The target is a PemK/MazF family toxin of a type II toxin-antitoxin system from the Parcubacteria group, or possibly one domain of it. Its binding site consisted mainly of strands and loops, which a 65-residue minibinder met with its first and third helices.

Target sequence: MIQKACQSNLLKPERNTKNIVILNNMKHFDEWNKEKKNIEERERFVFAHPREIWWCSLGINLGAEVDGKNENFERPVLILKVYNRESMLVVPITSKIKNDVFHYELNVIEETKDRIFNKKIWIKLTQIKVISSKRLLRKVNVVAVLDFENIKTKIRESI

Starting binder sequence: HNPLLDLYDEFAHVVHGGNYTIELLKEFFRRYREIAKGYPPRERRQVLRWMMALLTPEELKEVFQ

Predicted complex (target, then binder):
Amino acid sequence: MIQKACQSNLLKPERNTKNIVILNNMKHFDEWNKEKKNIEERERFVFAHPREIWWCSLGINLGAEVDGKNENFERPVLILKVYNRESMLVVPITSKIKNDVFHYELNVIEETKDRIFNKKIWIKLTQIKVISSKRLLRKVNVVAVLDFENIKTKIRESI
Amino acid sequence: HNPLLDLYDEFAHVVHGGNYTIELLKEFFRRYREIAKGYPPRERRQVLRWMMALLTPEELKEVFQ
């Protein structure tokens, strides 16, 4: 039967017939499918605007496409354009340092209980996606106008 | 229902609509000062930063001079 391994360790096979090693990096498609059904049934209205950063249920996707993280399948996104209350264009955000032409680095202000600080984030310019507003969880920041215009320029230059 | 966030959403809608005056922006910040009194300092600062981020440096100078 299928069995998980925490790291790439193989379980000792019962002579190679029914032991399947599941690596920690296997995508959780079935768990996402359950959450996706919950999201679809949600009756929720949000007011999202361009330049806002939102946590977003991106889910689990294919190959090099961007996935959400943790049990909520979530990742921050920047709202590029709102087509209507239900549909919007976004780009995902990563906190991992990226030094190539496919990412735009900017600072945002973040506040914890005890301090205010600059946090560096990277916009994944090539990962443009149309999403339903049902995927939006909570607003967490707003990008300054100058940075937003630069981001849009970089996106336009790449297509 | 959160009146401070509702104020922000109204402000964002107006600013993204692109048809507003500096006087209208100043009125939003006057309303902000009254509504924010009912909120914890962290939330007040957060919403103020968000409202200010929506404006150009030129608009900020005009609003706060």
């Amino acid at each position: 039967m299928i069995q998980k391994a925490c790291q790439s360790n193989l379980l000792k096979p019962e002579r190679n017939t029914k032991n399947i090693v599941i690596l920690n990096n296997m995508k959780h498609f079935d768990e996402w499918n359950k959450e996706k059904k919950n999201i679809e049934e949600r009756e929720r209205f949000v007011f999202a605007h361009p330049r806002e950063i939102w946590w977003c249920s991106l889910g689990i996707n294919l190959g090099a496409e961007v996935d959400g993280k943790n049990e909520n399948f979530e990742r921050p996104v920047l709202i590029l354009k709102v087509y209507n209350r239900e549909s919007m264009l976004v780009v995902p955000i990563t906190s991992k340092i990226k030094n190539d032409v496919f990412h735009y680095e900017l600072n945002v202000i973040e506040e914890t209980k005890d301090r205010i600080f600059n946090k560096k984030i990277w916009i994944k310019l090539t990962q443009i996606k149309v999403i339903s507003s049902k995927r939006l969880l909570r607003k967490v920041n707003v990008v300054a106008v100058l940075d937003f215009e630069n981001i849009k320029t970089k996106i336009r230059e790449s297509i | 229902h959160n009146p401070l966030l509702d104020l922000y959403d109204e402000f964002a809608h107006v600013v993204h609509g692109g048809n507003y005056t500096i006087e209208l922006l100043k009125e939003f910040f006057r309303r902000y000062r009254e509504i924010a009194k009912g909120y914890p300092p962290r939330e007040r600062r957060q919403v103020l930063r968000w409202m200010m981020a929506l404006l150009t440096p030129e608009e900020l100078k005009e609003v706060f001079q």

Every structure and binding outcome described here was predicted, and none was measured. All substitutions were made in the binder, and each mutant was built on and compared with the best design so far.

## Mutant 1

Together, Y8G, D9Q, R42L and A53S were predicted to be severely damaging. No reliable complex emerged. Y8 had hydrogen-bonded to target E52 and lain against target K139 and V142, which glycine cannot reproduce, although the other substitutions may have contributed.

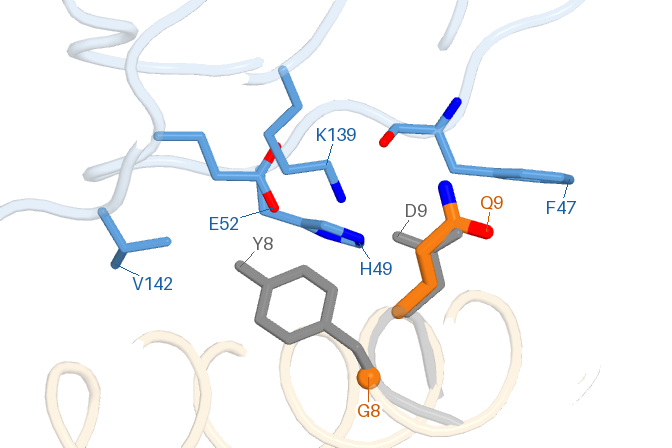
D9Q and Y8G on the earlier pose near target E52 and K139, with old side chains gray, new ones orange and target residues blue. Each close-up shows one of several predicted models, with close polar atoms joined by dashes; only those that persist from model to model count as bonds in the text.

## Mutant 2

Predicted binding was greatly reduced by H16Q, R49L, A53E and L54Y. The binder's placement became uncertain. Leucine could not keep R49's salt bridge to target E111, and larger residues at 53 and 54 may have crowded target V142.

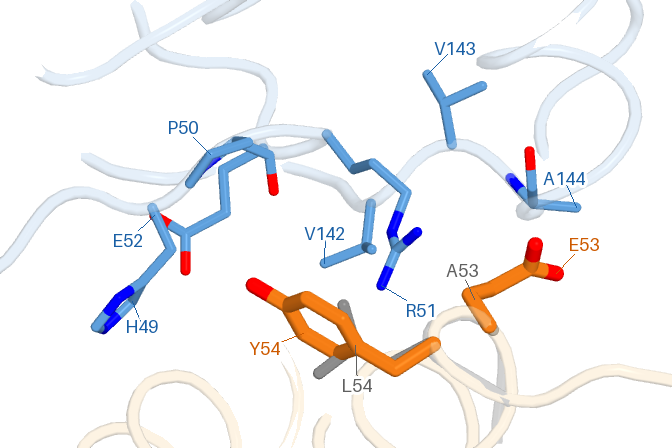
A53E and L54Y on the earlier pose, near target R51 and V142.

## Mutant 3

L54N with L55I sharply reduced predicted binding. The model found no dependable arrangement. L54 had rested on target V142, whereas L55 only grazed target V145, making the polar asparagine the likelier cause.

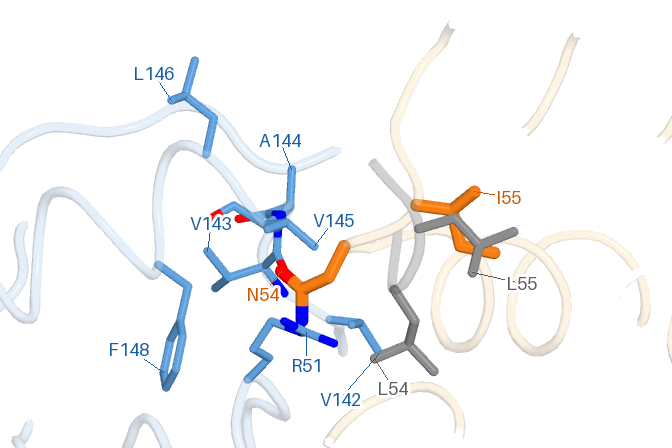
L54N and L55I on the earlier pose, near target V142 and V145.

## Mutant 4

R45N and R49W were jointly predicted to be very damaging. Both arginines had formed salt bridges with target E111, and losing their charges plausibly explained why docking became unreliable.

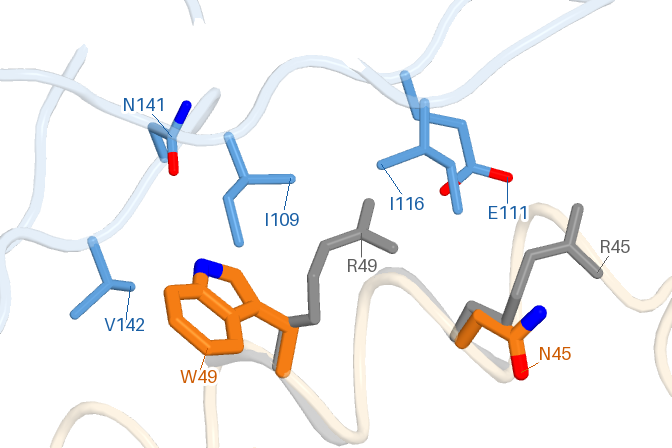
R49W and R45N near target I109 and E111.

## Mutant 5

With A12P, R42K, A53M and L54V, predicted binding was much reduced. No trustworthy pose remained. Proline may have distorted helix 1 where A12 met target H49, but both changes beside target V142 were also suspect.

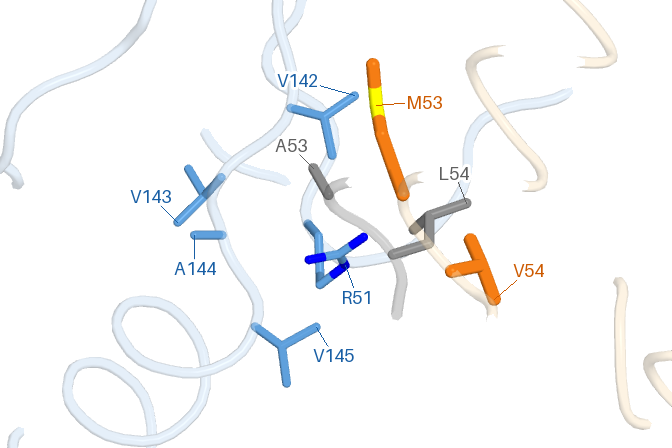
A53M and L54V near target R51 and V142.

## Mutant 6

L54A alone was predicted to be severely damaging. The complex could no longer be modelled confidently. Alanine suits helices, so the likely cause was lost hydrophobic bulk, whether against target V142 or within the binder.

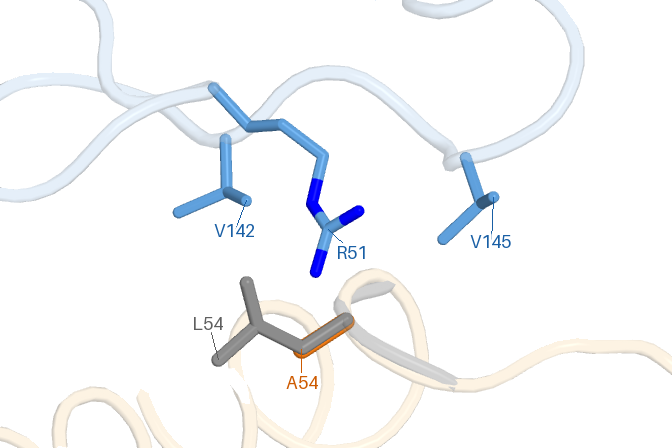
L54A on the earlier pose, near target V142.

## Mutant 7

Predicted binding was reduced by L55F and T56S. Both positions still only brushed target V145, but binder Y8 and L54 lost contact with target V142, and binder R42 with target T112. This suggested an indirect shift in packing.

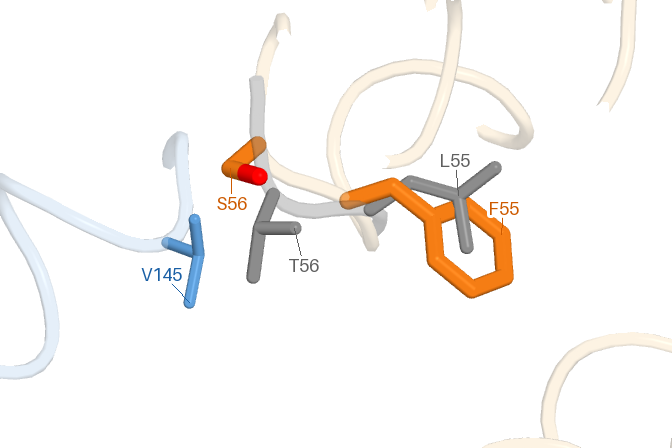
T56S and L55F near target V145.

## Mutant 8

G17S was predicted to be advantageous and was carried forward. Neither residue touched the target consistently, so contacts at this position offered no explanation. Serine is less flexible than glycine and may have steadied helix 1.

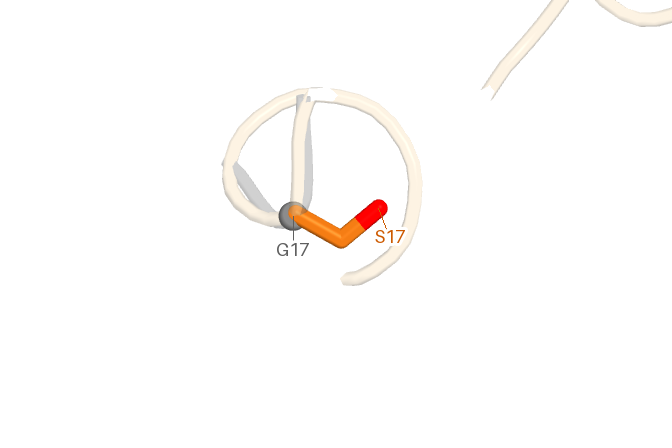
G17S, with no target residue close enough to draw.

## Mutant 9

Combining R42I, R45W, L54K and L55M greatly reduced predicted binding. The pose was left in doubt. Two arginines that had engaged target E111 were gone, and a charged lysine replaced the leucine on hydrophobic target V142; either might have sufficed.

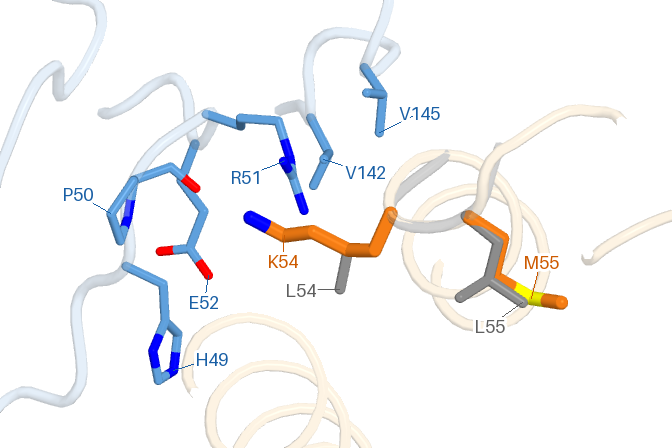
L54K and L55M on the earlier pose, near target R51 and V142.

## Mutant 10

D9N with V15Y greatly improved predicted binding, and both were retained. D9 had formed a salt bridge with target K139 but sat near the like charge of target E52. Neutral N9 hydrogen-bonded to K139 and lay against target F47 and H49, probably relieving that repulsion. Y15, like valine, scarcely reached target R51, though its contribution could not be separated.

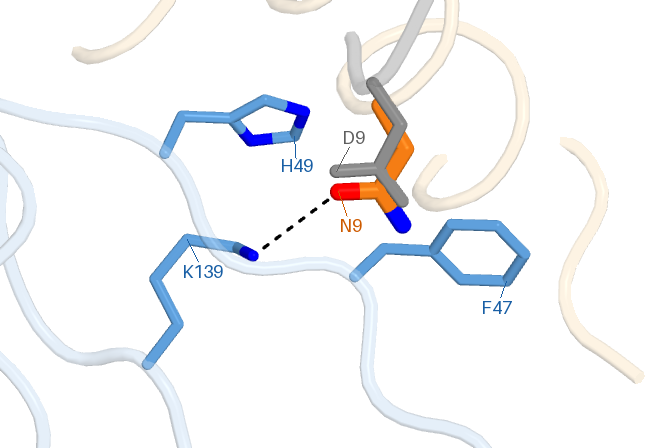
D9N near target F47, H49 and K139.

## Mutant 11

E43Q was predicted to be damaging. Neither side chain made a lasting target contact, leaving the result unexplained by the interface. The glutamate may have stabilized the arginine-rich helix 3.

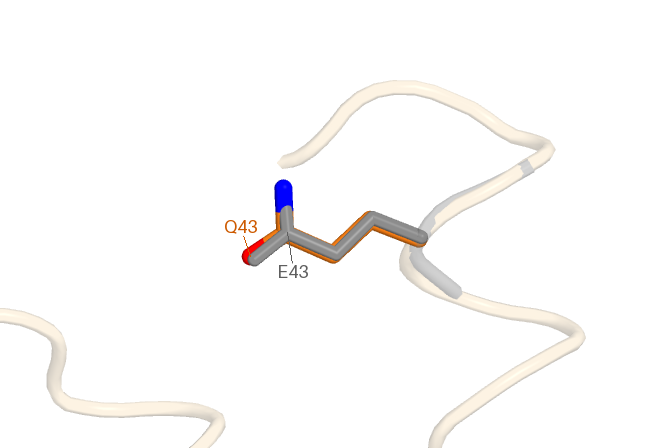
E43Q, with no target residue within drawing range.

## Mutant 12

Predicted binding was far lower with A12G, H16A, R42M and L54Q. No credible complex was obtained. H16 and R42 had hydrogen-bonded to the backbones of target P50 and E111, respectively, which their replacements' side chains could not do, and the sensitive L54 was also lost.

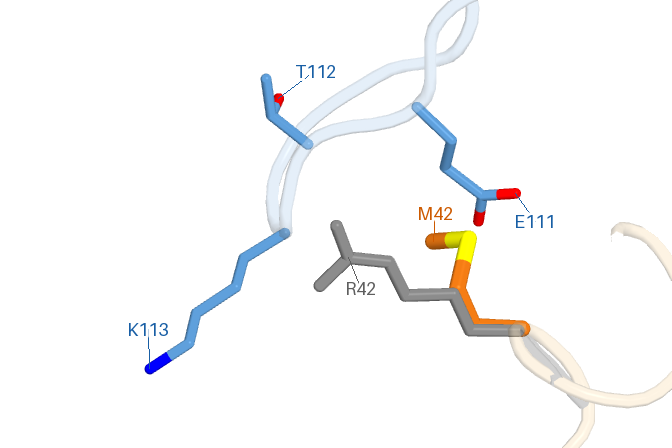
R42M on the earlier pose, near target E111 and T112.

## Mutant 13

On its own, L54P was predicted to be highly damaging. The binder had no well-defined placement. Leucine had covered target V142 while its backbone hydrogen-bonded to target R51. Proline probably lacked the reach and strained the helix.

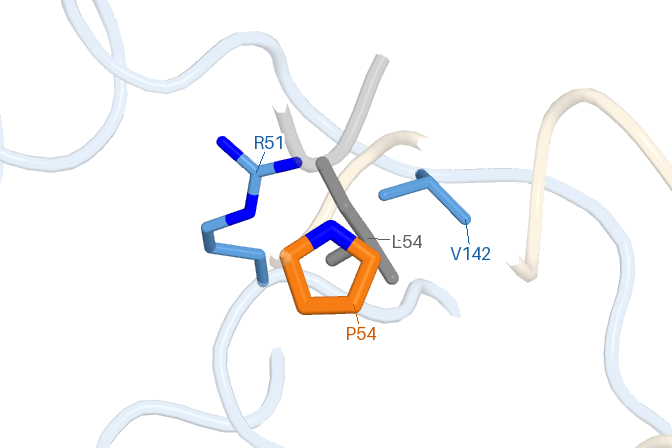
L54P near target R51 and V142.

## Mutant 14

A12K, R42H, R49Y and A53L together reduced predicted binding steeply. Docking was again uncertain. Larger residues may not have fitted where the alanines met target H49 and V142, and two arginines serving target E111 were removed.

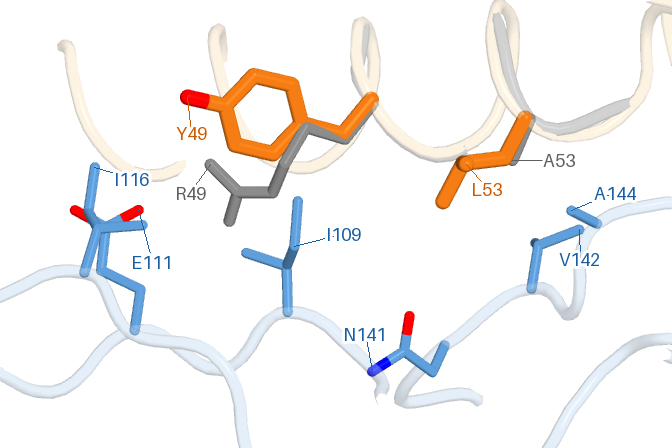
R49Y and A53L on the earlier pose, near target E111 and V142.

## Mutant 15

Predicted binding was improved by H13D, Y15W, E59Q and K61E, and this mutant became the best design so far. D13 hydrogen-bonded to target H49, which histidine had hardly touched. The broader W15 ring lay against target R51 and V145, extending tyrosine's marginal contact. Positions 59 and 61 remained without steady target contacts, so D13 and W15 were the likelier contributors, although neither was tested alone.

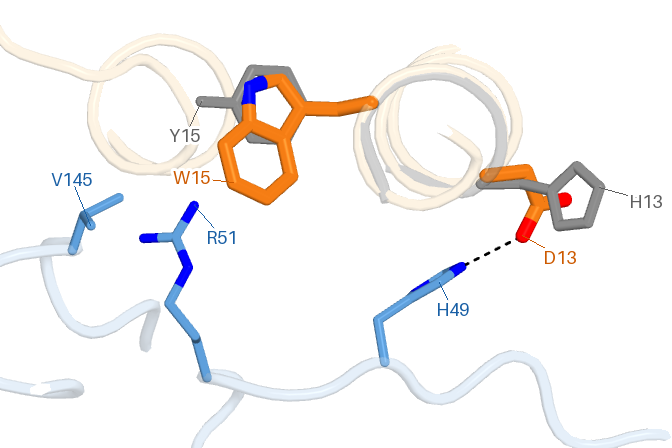
Y15W and H13D near target H49, R51 and V145.

## Mutant 16

R45L by itself greatly reduced predicted binding. Arginine had paired with target E111 and rested on target I116, whereas leucine held neither. Binder R42 also moved from target E111 and T112 to target K113, suggesting that R45 anchored this edge of the interface.

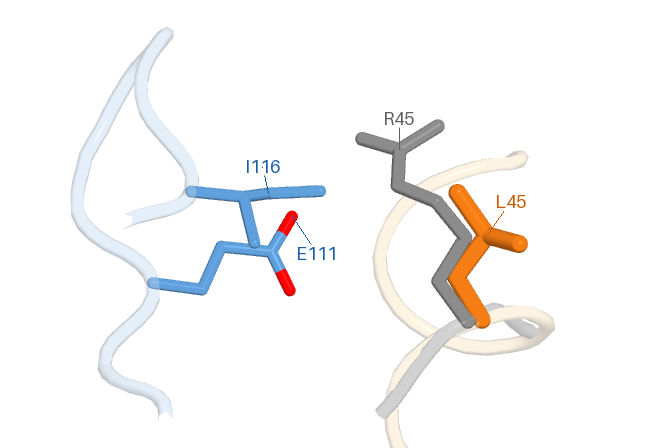
R45L near target E111 and I116.

## Mutant 17

The pair R45H and R49F was predicted to be damaging. Both salt bridges to target E111 disappeared, although H45 hydrogen-bonded to it, and F49 lay on target I116 instead of I109. These contacts may have compensated in part, since the loss was smaller than with R45L.

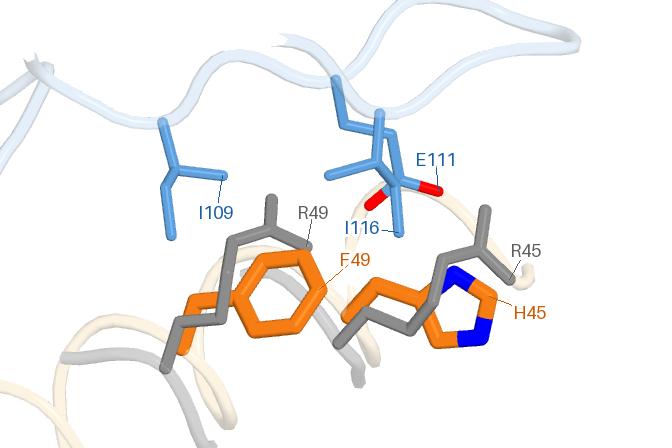
R49F and R45H near target I109, E111 and I116.

## Mutant 18

Y8K, R45Q, R49L and W50Q caused a large reduction in predicted binding. No convincing pose was found. Both salt bridges to target E111 were forfeited, along with two aromatic rings, including that of W50, which had spanned target K139 to V142.

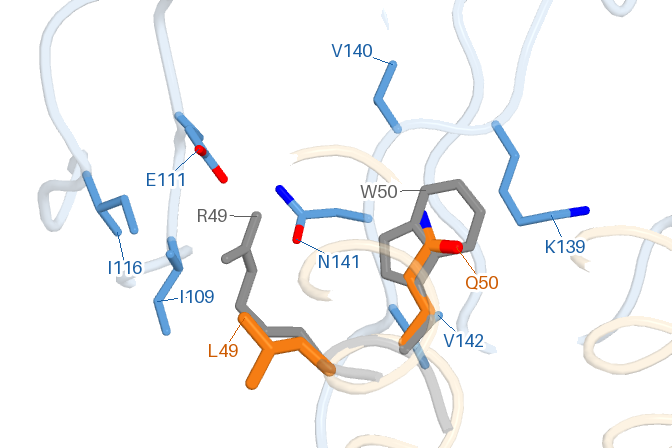
R49L and W50Q on the earlier pose, near target E111 and V142.

## Mutant 19

S17R, I22P, M52K and E58K were collectively predicted to be very damaging. The complex became unreliable, although none of the original residues had steadily touched the target. Proline in helix 2 or lysine replacing hydrophobic M52 may have disturbed the binder's fold.

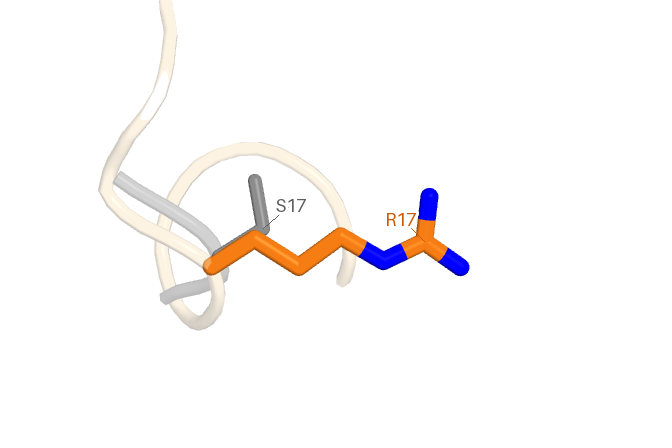
S17R on the earlier pose, with no target residue near enough to show.

## The resulting design

Mutant 15 was the best design overall, with a confidently modelled interface and predicted binding greatly improved over the start. It carried D9N, H13D, V15W (by way of tyrosine), G17S, E59Q and K61E.

Final binder sequence: HNPLLDLYNEFADVWHSGNYTIELLKEFFRRYREIAKGYPPRERRQVLRWMMALLTPEQLEEVFQ

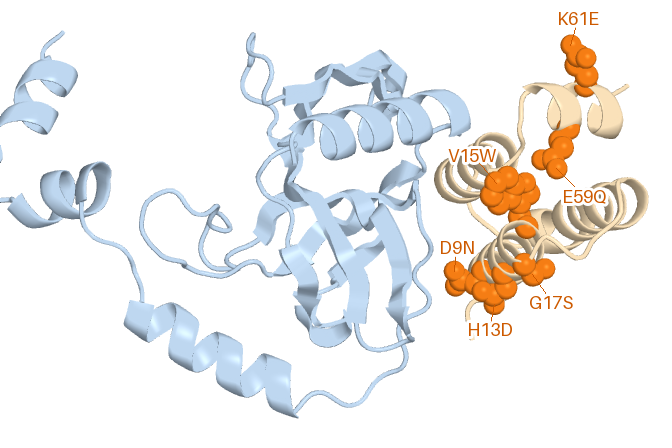
The final complex, with the target pale blue, the binder pale orange and side chains differing from the start as orange spheres.

## What the target wanted

The predictions favored a hydrophobic cluster around target V142, formed by binder Y8, W50, A53 and L54. Leucine at 54 had the firmest support, since both single substitutions there were severely damaging. At target E111 they favored arginines at binder positions 42, 45 and 49, with R45 supported individually.

Along binder helix 1, the favored pattern was neutral, polar N9 near target K139 and E52, small A12 and hydrogen-bonding D13 at target H49, H16 at target P50, and aromatic W15 against target R51 and V145. These preferences rested on combined substitutions, whereas serine's advantage over glycine at 17 was isolated.

The predictions argued against replacing L54, neutralizing the arginines or binder E43, and introducing helical prolines. Enlarging binder A12 or A53 also appeared unfavorable, though this was tested only alongside other changes.